# Changing a nanobody against SecB

The target is the preprotein translocase subunit SecB from Eubacteriales, and the binder is a nanobody. All structures and binding effects described here are predicted from computer-built interfaces, not measured.

Target sequence: MIDLEKTMVREIKYVNKLGDNATINLESSIKYDSNYNKKEQQSLGKVFLKVGDEDGKKDFYLSIEFHGVFHVDEDLEADVVSNETYKLLYPHLQAYVSSVTALSGIPPLRLPSFQ

Starting nanobody: QVQLQESGGGLVQAGGSLRLSCAASGGNFFLGAMGWFRQAPGKEREFVAASIRNGGKTYYADSVRGRFTISRDNAKNTVYLEMNSLKPEDTAVYYCAADRWVNSRGFGITEDTFWGQGTQVTVSS

A model of the two together, with the target as the first chain:
């Protein structure tokens, strides 16, 4: 059993300098690091997200370092823990991004779901 | 460190087929993009195909779309390129590439991109 105990936004950078009628092509990049301590039955998951057009203009971008702390109640292999913790953590990041963008006055940004 | 090992290159007649493989070993590679680039003599290295894990998408250069198929075996950390209807223009050294970042537009080369040593594909007339 793997339980998500807490989440943290460790860093966020958000710039929206778009005008009312601006159109941009957004691209996103994501990286996941998992540090599993089997002896302590803990895992730390780190999701790194970048959204926007970082080339030159930087009129819109969002960058987040998002953490989850997990309790791992089973004797699991590290790759299993990485996969399962990412699945548990990613929906929380999706919700955070949707909320931050909506509260900033634009339609909520919806990240693609994990498959 | 991540190491990429290509195999499956060779000489084939036009209209023929080849299957390239690339196995990744070393390092944590849970999320990532894997793909293929190629370089013909006297030309710049160009994108061929990519498979990204997040969303399960595949991407192809226009010059190979419909003829080449990329697939991925996540359990083996291996990517395959099935090349059909080969043309002399496909002659090149094919490089496997991998990156821990997943990009929504396909394979984005970064400073962290890992490269294989390359495998020669030669398509004769």
């Amino acid at each position: 059993m793997i339980d998500l105990e807490k989440t943290m936004v460790r860093e966020i950078k958000y710039v929206n300098k778009l005008g009312d009628n601006a159109t941009i092509n957004l691209e996103s990049s994501i990286k996941y690091d998992s540090n599993y301590n089997k002896k302590e039955q803990q895992s730390l998951g780190k999701v790194f997200l970048k959204v926007g057009d970082e080339d030159g203009k930087k009129d819109f971008y969002l960058s987040i370092e998002f953490h989850g702390v997990f309790h791992v109640d089973e004797d699991l292999e590290a790759d299993v823990v990485s996969n399962e913790t990412y699945k548990l953590l990613y929906p929380h990041l999706q919700a955070y991004v949707s909320s931050v963008t909506a509260l900033s006055g634009i339609p909520p940004l919806r990240l693609p779901s994990f498959q | 460190q991540v190491q990429l090992q290509e195999s499956g290159g060779g000489l084939v007649q036009a209209g023929g087929s080849l299957r390239l493989s690339c196995a990744a070993s070393g390092g944590n590679f849970f999320l990532g993009a894997m793909g293929w680039f190629r370089q013909a003599p006297g030309k710049e290295r160009e994108f061929v195909a990519a498979s990204i894990r997040n969303g399960g998408k595949t991407y192809y250069a226009d010059s190979v779309r419909g003829r080449f198929t990329i697939s991925r075996d996540n359990a083996k950390n291996t990517v395959y390129l099935e090349m059909n209807s080969l043309k002399p223009e496909d002659t090149a050294v094919y490089y496997c590439a991998a990156d821990r970042w997943v990009n929504s537009r396909g394979f984005g080369i970064t400073e962290d991109t890992f490269w294989g040593q390359g495998t020669q594909v030669t398509v004769s007339s």

Residues are numbered sequentially along each chain, not by an antibody scheme. The binder's CDR3 loop lies along a target strand, where V102 and S104 form backbone hydrogen bonds with target I30 and S28. Binder W101 covers target S29, I30, K31, F48 and K50. Nearby, R100 forms a salt bridge with target D33, N103 hydrogen-bonds to target E27 and S29, and R105 leans on E27. In CDR1, F30 rests against target Y32 and Y86.

Each candidate makes changes to the reference, the best binder so far, and is compared with it.

1. What does L31H + N54K + N103L do to the starting design? Prediction: Affinity decreases sharply. In the reference, L31 has no stable contact, N54 in CDR2 only grazes the target, and N103 bonds to target E27 and S29. Leucine cannot make those side-chain bonds, but the candidate has no reliable modelled position, so the cause is uncertain.

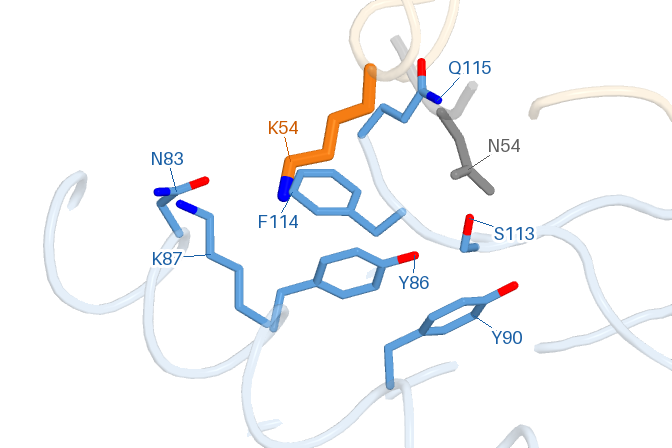
N54K, with the candidate laid onto the reference pose, showing the old side chain in gray, the new one in orange and target residues, including Y86, Y90 and F114, in blue. These views use one predicted model apiece and draw its polar contacts as dashes; the text counts only contacts that most of the models share.

2. How does L31Y + W101N + N103H fare? Prediction: It is expected to hurt greatly. Asparagine is probably too small to replace W101 across the target surface from S29 to F48 and K50. However, this binder cannot be placed with confidence either, and the changes are not tested separately.

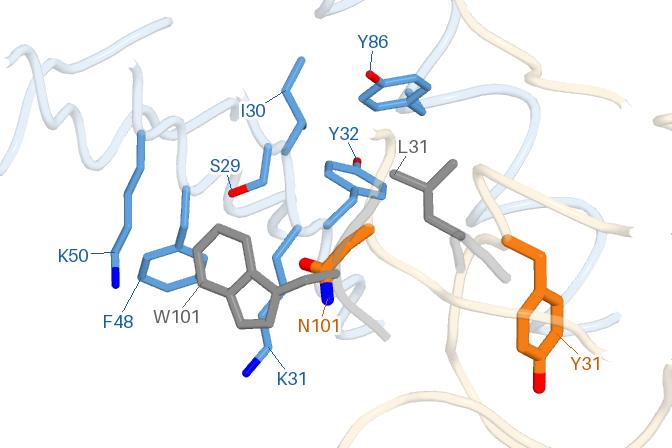
W101N + L31Y near target S29, I30, K31, Y32, F48 and K50.

3. What follows from R53K + N54F + V102M? Prediction: Affinity increases greatly. R53 and N54 only brush the target, whereas K53 hydrogen-bonds to target N83 and F54 lies against S28, S29, I30, Y90 and P112. M102 keeps the backbone bond to target I30 and also reaches Y86. Burying more nonpolar surface plausibly contributes, though no single change can be credited. This becomes the reference.

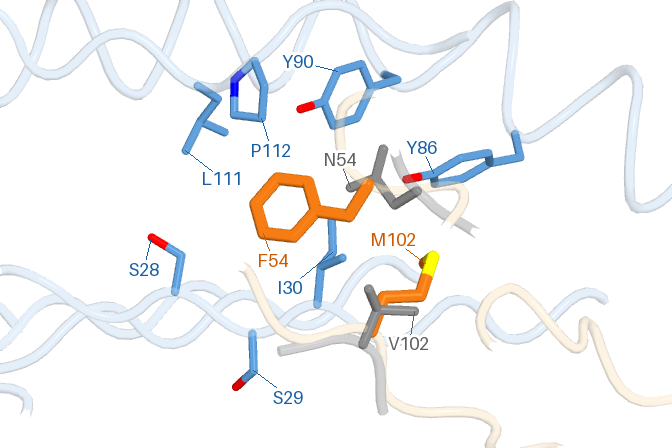
N54F + V102M among target I30, Y86, Y90 and P112.

4. Does S104T alone make a difference? Prediction: It is expected to hurt. Threonine adds a methyl group while keeping serine's hydrogen bonds and packing with target S28, and binder G55 gains a backbone bond to target S113. These contacts do not explain the decline.

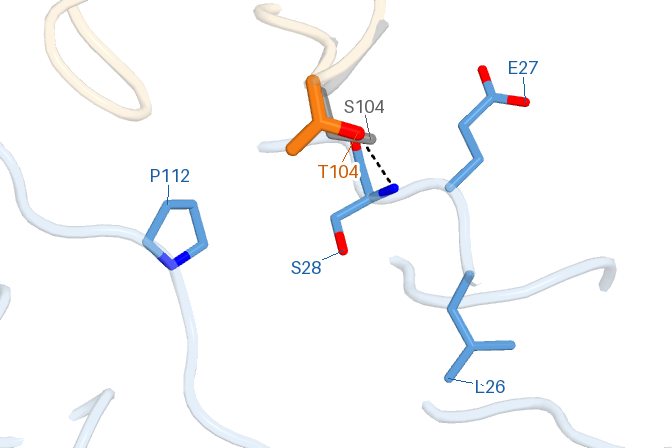
S104T beside target L26, E27, S28 and P112.

5. What happens with N28W + F30M + K53V? Prediction: There is a large decrease in affinity. Binder N28 has no lasting contact to lose, but F30 touches target Y32, S82, N83 and Y86, and K53 bonds to N83. Removing that ring and that hydrogen-bond donor may be costly, although no dependable pose is available to show it.

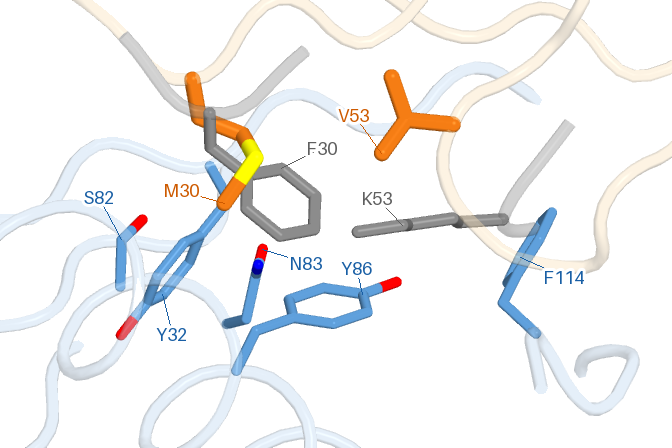
F30M + K53V near target Y32, S82, N83 and Y86.

6. How does F54L + G56Q + R105H compare? Prediction: Affinity decreases. L54 retains target I30, Y90 and P112 but lets go of S28 and S29. H105 lacks the salt bridge that R105 makes to target E54 in this reference, and N103 loses its bond to target E27. New packing between Q56 and target Q115 apparently does not compensate.

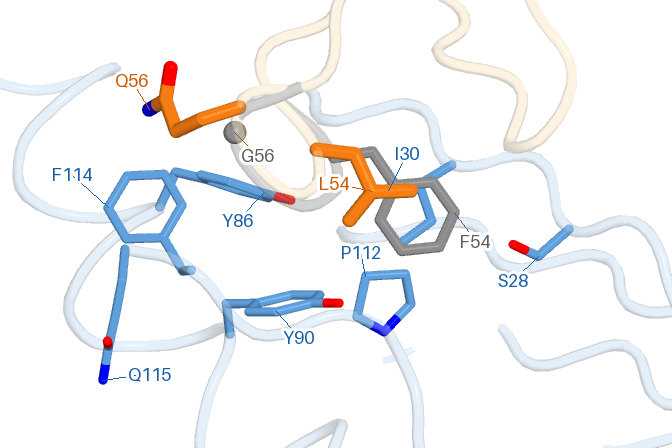
F54L + G56Q with target S28, I30, Y90, P112 and Q115.

7. What is the effect of I52L? Prediction: This change is expected to help. I52 has no consistent contact, while L52 meets target F114, suggesting that moving the side-chain branch outward improves the fit against the ring. Binder F54 now sits against target N83, Y86, K87 and Q115, although F30 loses target S82. L52 is carried forward in the new reference.

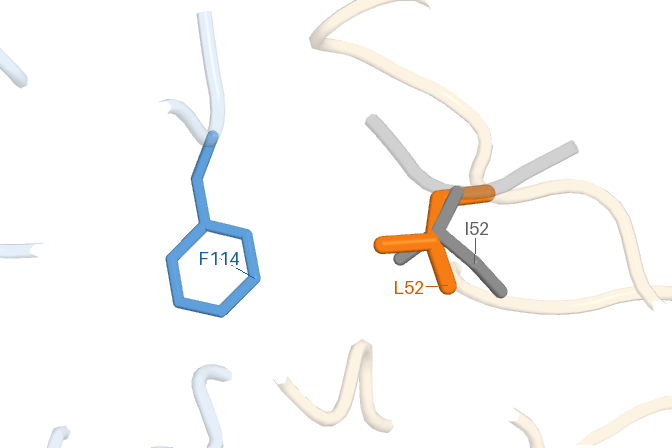
I52L next to target F114.

8. Where does K57G + W101Y + R105H lead? Prediction: Affinity decreases steeply. Y101 still covers target S29, I30 and K31 but misses F48 and K50, probably because its ring is smaller than tryptophan's. Binder L52 and M102 both lose target F114. H105 gains a hydrogen bond to target E27 as N103 loses its own, and G57 gives up only a faint contact with target S113.

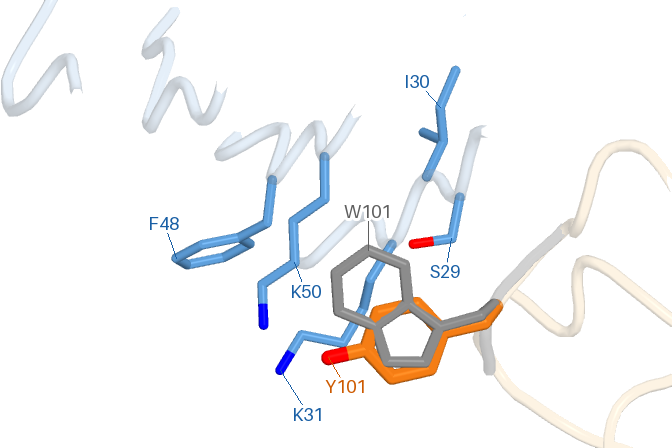
W101Y with target S29, I30, K31, F48 and K50.

9. What does R105A do? Prediction: Affinity is essentially unchanged. Alanine touches target E27 as arginine does, though binder M102 loses contact with target Y86. The long, charged side chain therefore seems dispensable here. The reference keeps R105.

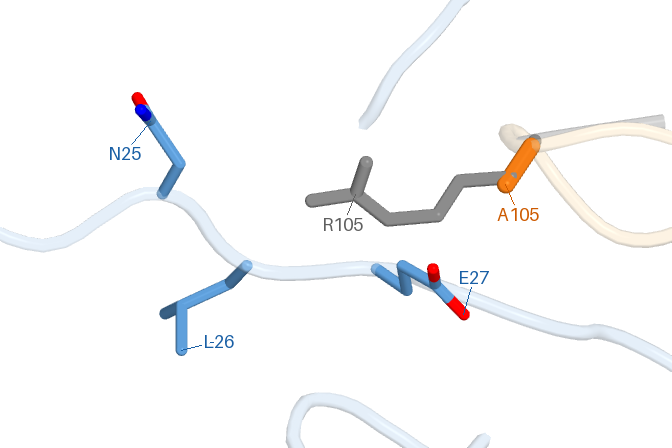
R105A beside target N25, L26 and E27.

10. How does F54I + N103D + R105T perform? Prediction: The combination is expected to hurt. I54 gains target F114 but loses N83 and K87, and neighboring K53 no longer bonds to N83. D103 loses the hydrogen bond to target E27, perhaps because the two negative charges repel. T105 preserves the packing against E27.

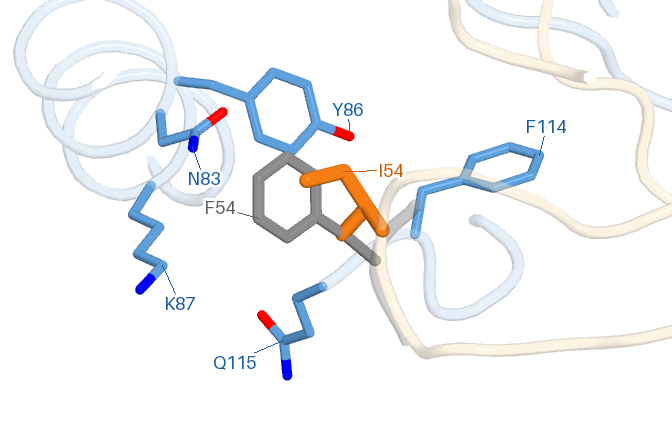
F54I among target N83, Y86, K87, F114 and Q115.

11. And F54I + R100D + N103H? Prediction: Affinity decreases by a wide margin. I54 again loses target N83 and K87. D100 removes a positive charge from beside target K31 but forfeits the salt bridge to D33, while H103 bonds to target S29 in place of E27. Since candidate 10 shares F54I, the deeper drop likely reflects the other differences.

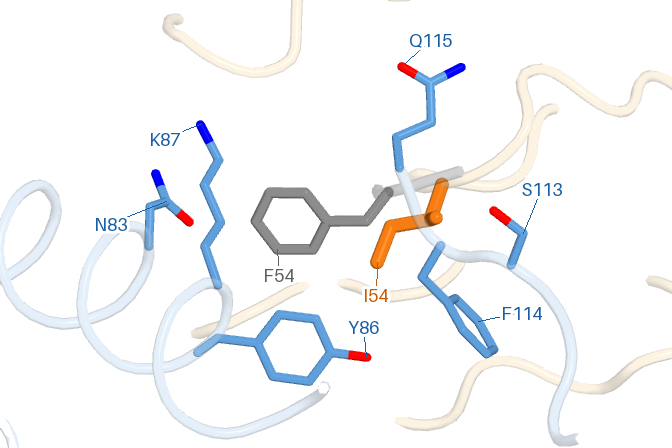
F54I with target N83, Y86, K87 and S113 through Q115.

12. What comes of F30N + F54Y + S104Q? Prediction: It is expected to hurt severely. N30 only skims the target, without the packing of F30 against target Y32 and Y86. Y54 shifts toward target Y32 and hydrogen-bonds to S82, while K53 and G55 lose their bonds to target N83 and Q115. Q104 adds a bond to the backbone of target L26, but the new polar contacts seem insufficient to offset the losses.

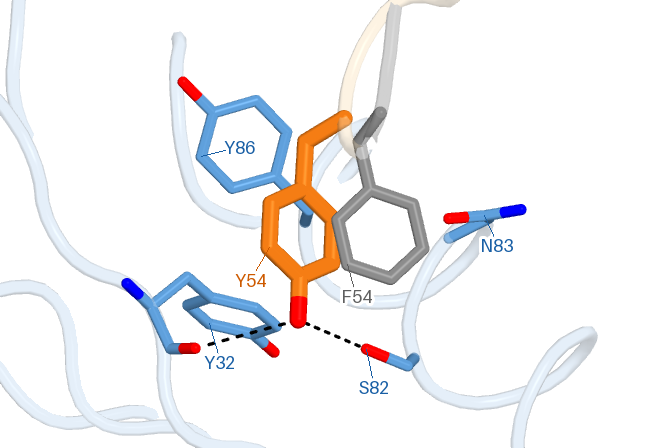
F54Y near target Y32, S82, N83 and Y86, with the reference binder laid onto the candidate's pose.

13. How does M102F alone affect binding? Prediction: Affinity decreases sharply. F102 keeps the backbone bond and packing with target I30 but loses Y86 and F114, and binder S104 loses packing against target S28 and P112. Flexible methionine may fit a space that a rigid ring cannot.

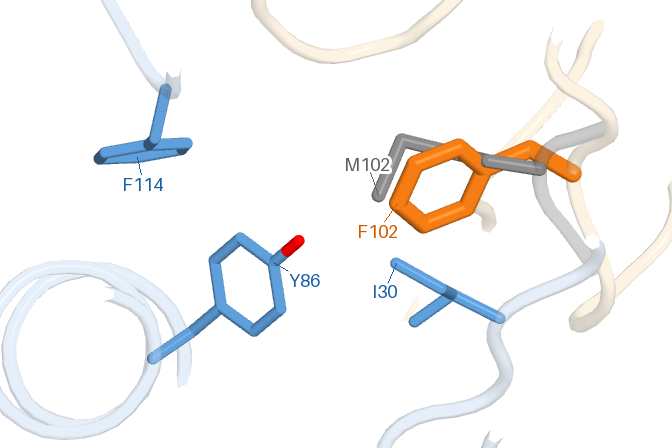
M102F with target I30, Y86 and F114.

14. What about F54H + N103L + S104L? Prediction: A large decrease in affinity results. H54 trades the packing of F54 for contact with target Y90 and F114 and hydrogen bonds to Y86 and P112. L103 cannot bond to target E27, and L104 keeps its backbone pairing with target S28 but loses the side-chain bond. Binder L52 and M102 also leave target F114. Any of these could contribute.

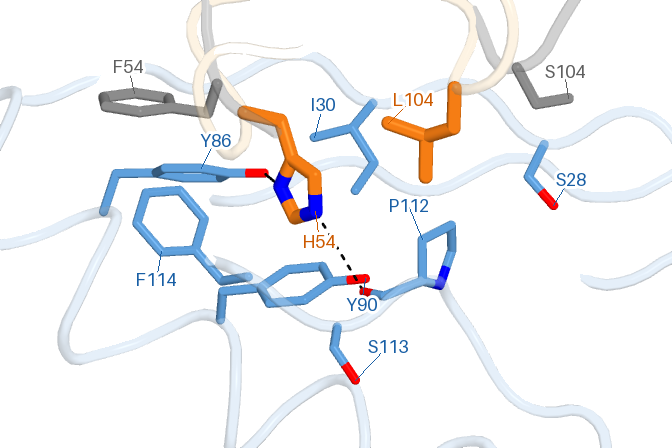
F54H + S104L near target S28, I30, Y86, Y90, P112 and F114.

15. How does A33T + S104T + G108R fare? Prediction: Affinity increases. Where G108 has no stable contact, R108 forms a salt bridge with target E27, and binder D112 gains another with target K31. T104 keeps its bonds to target S28 and adds contact with F114, while binder position 33 stays off the interface. S104T alone is expected to hurt in an earlier reference, so the salt bridges are a plausible but unproven explanation. All three changes enter the reference.

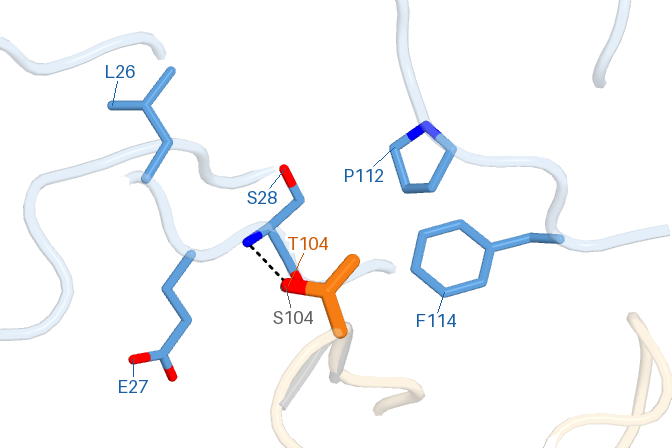
S104T with target L26, E27, S28, P112 and F114.

16. What is the effect of K53N? Prediction: It is expected to hurt greatly. The hydrogen bond to target N83 disappears, probably because asparagine is too short. Binder F30 also loses target Y86, and F54 loses target K87 and Q115, suggesting that lysine helps hold both loops in place.

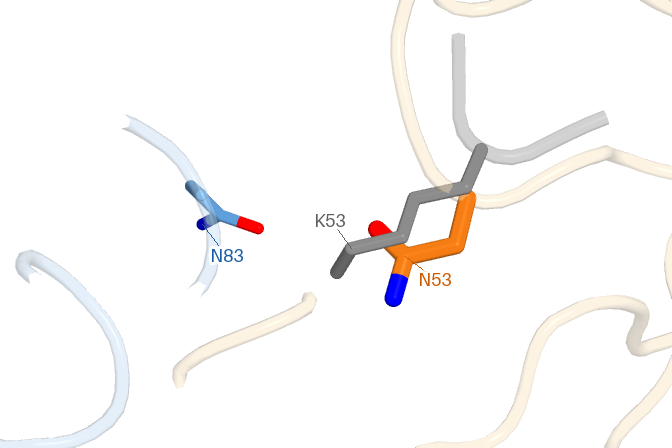
K53N beside target N83.

The best design overall is candidate 15, which carries A33T + I52L + R53K + N54F + V102M + S104T + G108R. Its interface is modelled with confidence, and its predicted affinity is far above that of the start.

Final nanobody: QVQLQESGGGLVQAGGSLRLSCAASGGNFFLGTMGWFRQAPGKEREFVAASLKFGGKTYYADSVRGRFTISRDNAKNTVYLEMNSLKPEDTAVYYCAADRWMNTRGFRITEDTFWGQGTQVTVSS

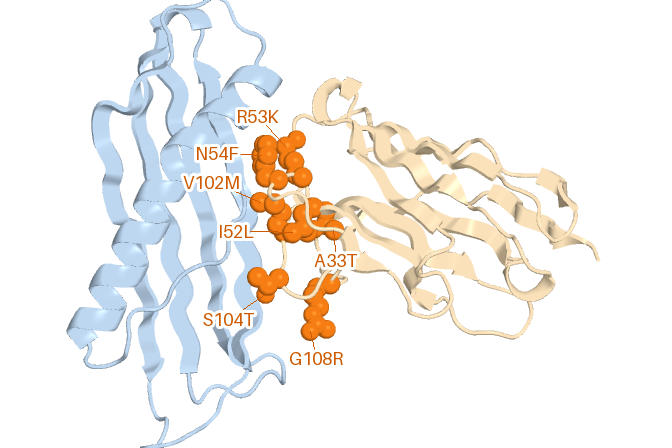
The whole final complex, with the target in pale blue, the binder in pale orange and the side chains that differ from the start as orange spheres.

Against this target, the predictions favor a CDR3 whose backbone pairs with target S28 and I30. Along it, they favor a broad W101 that reaches target F48 and K50, a flexible, nonpolar M102, a neutral N103 that bonds to target E27, and a small hydroxyl side chain at 104. Beside the strand, they favor L52 against target F114, a long K53 reaching target N83, and phenylalanines at binder positions 30 and 54 around target Y86. Salt bridges to target E27 and K31 may add to this, while binder position 105 tolerates alanine.

The clearest changes to avoid, each tested alone, are phenylalanine at 102 and asparagine at 53. Threonine at 104 is favored only in company with other changes. Every candidate that replaces F30, F54, W101 or N103 also has lower predicted affinity, though that evidence comes entirely from combined changes.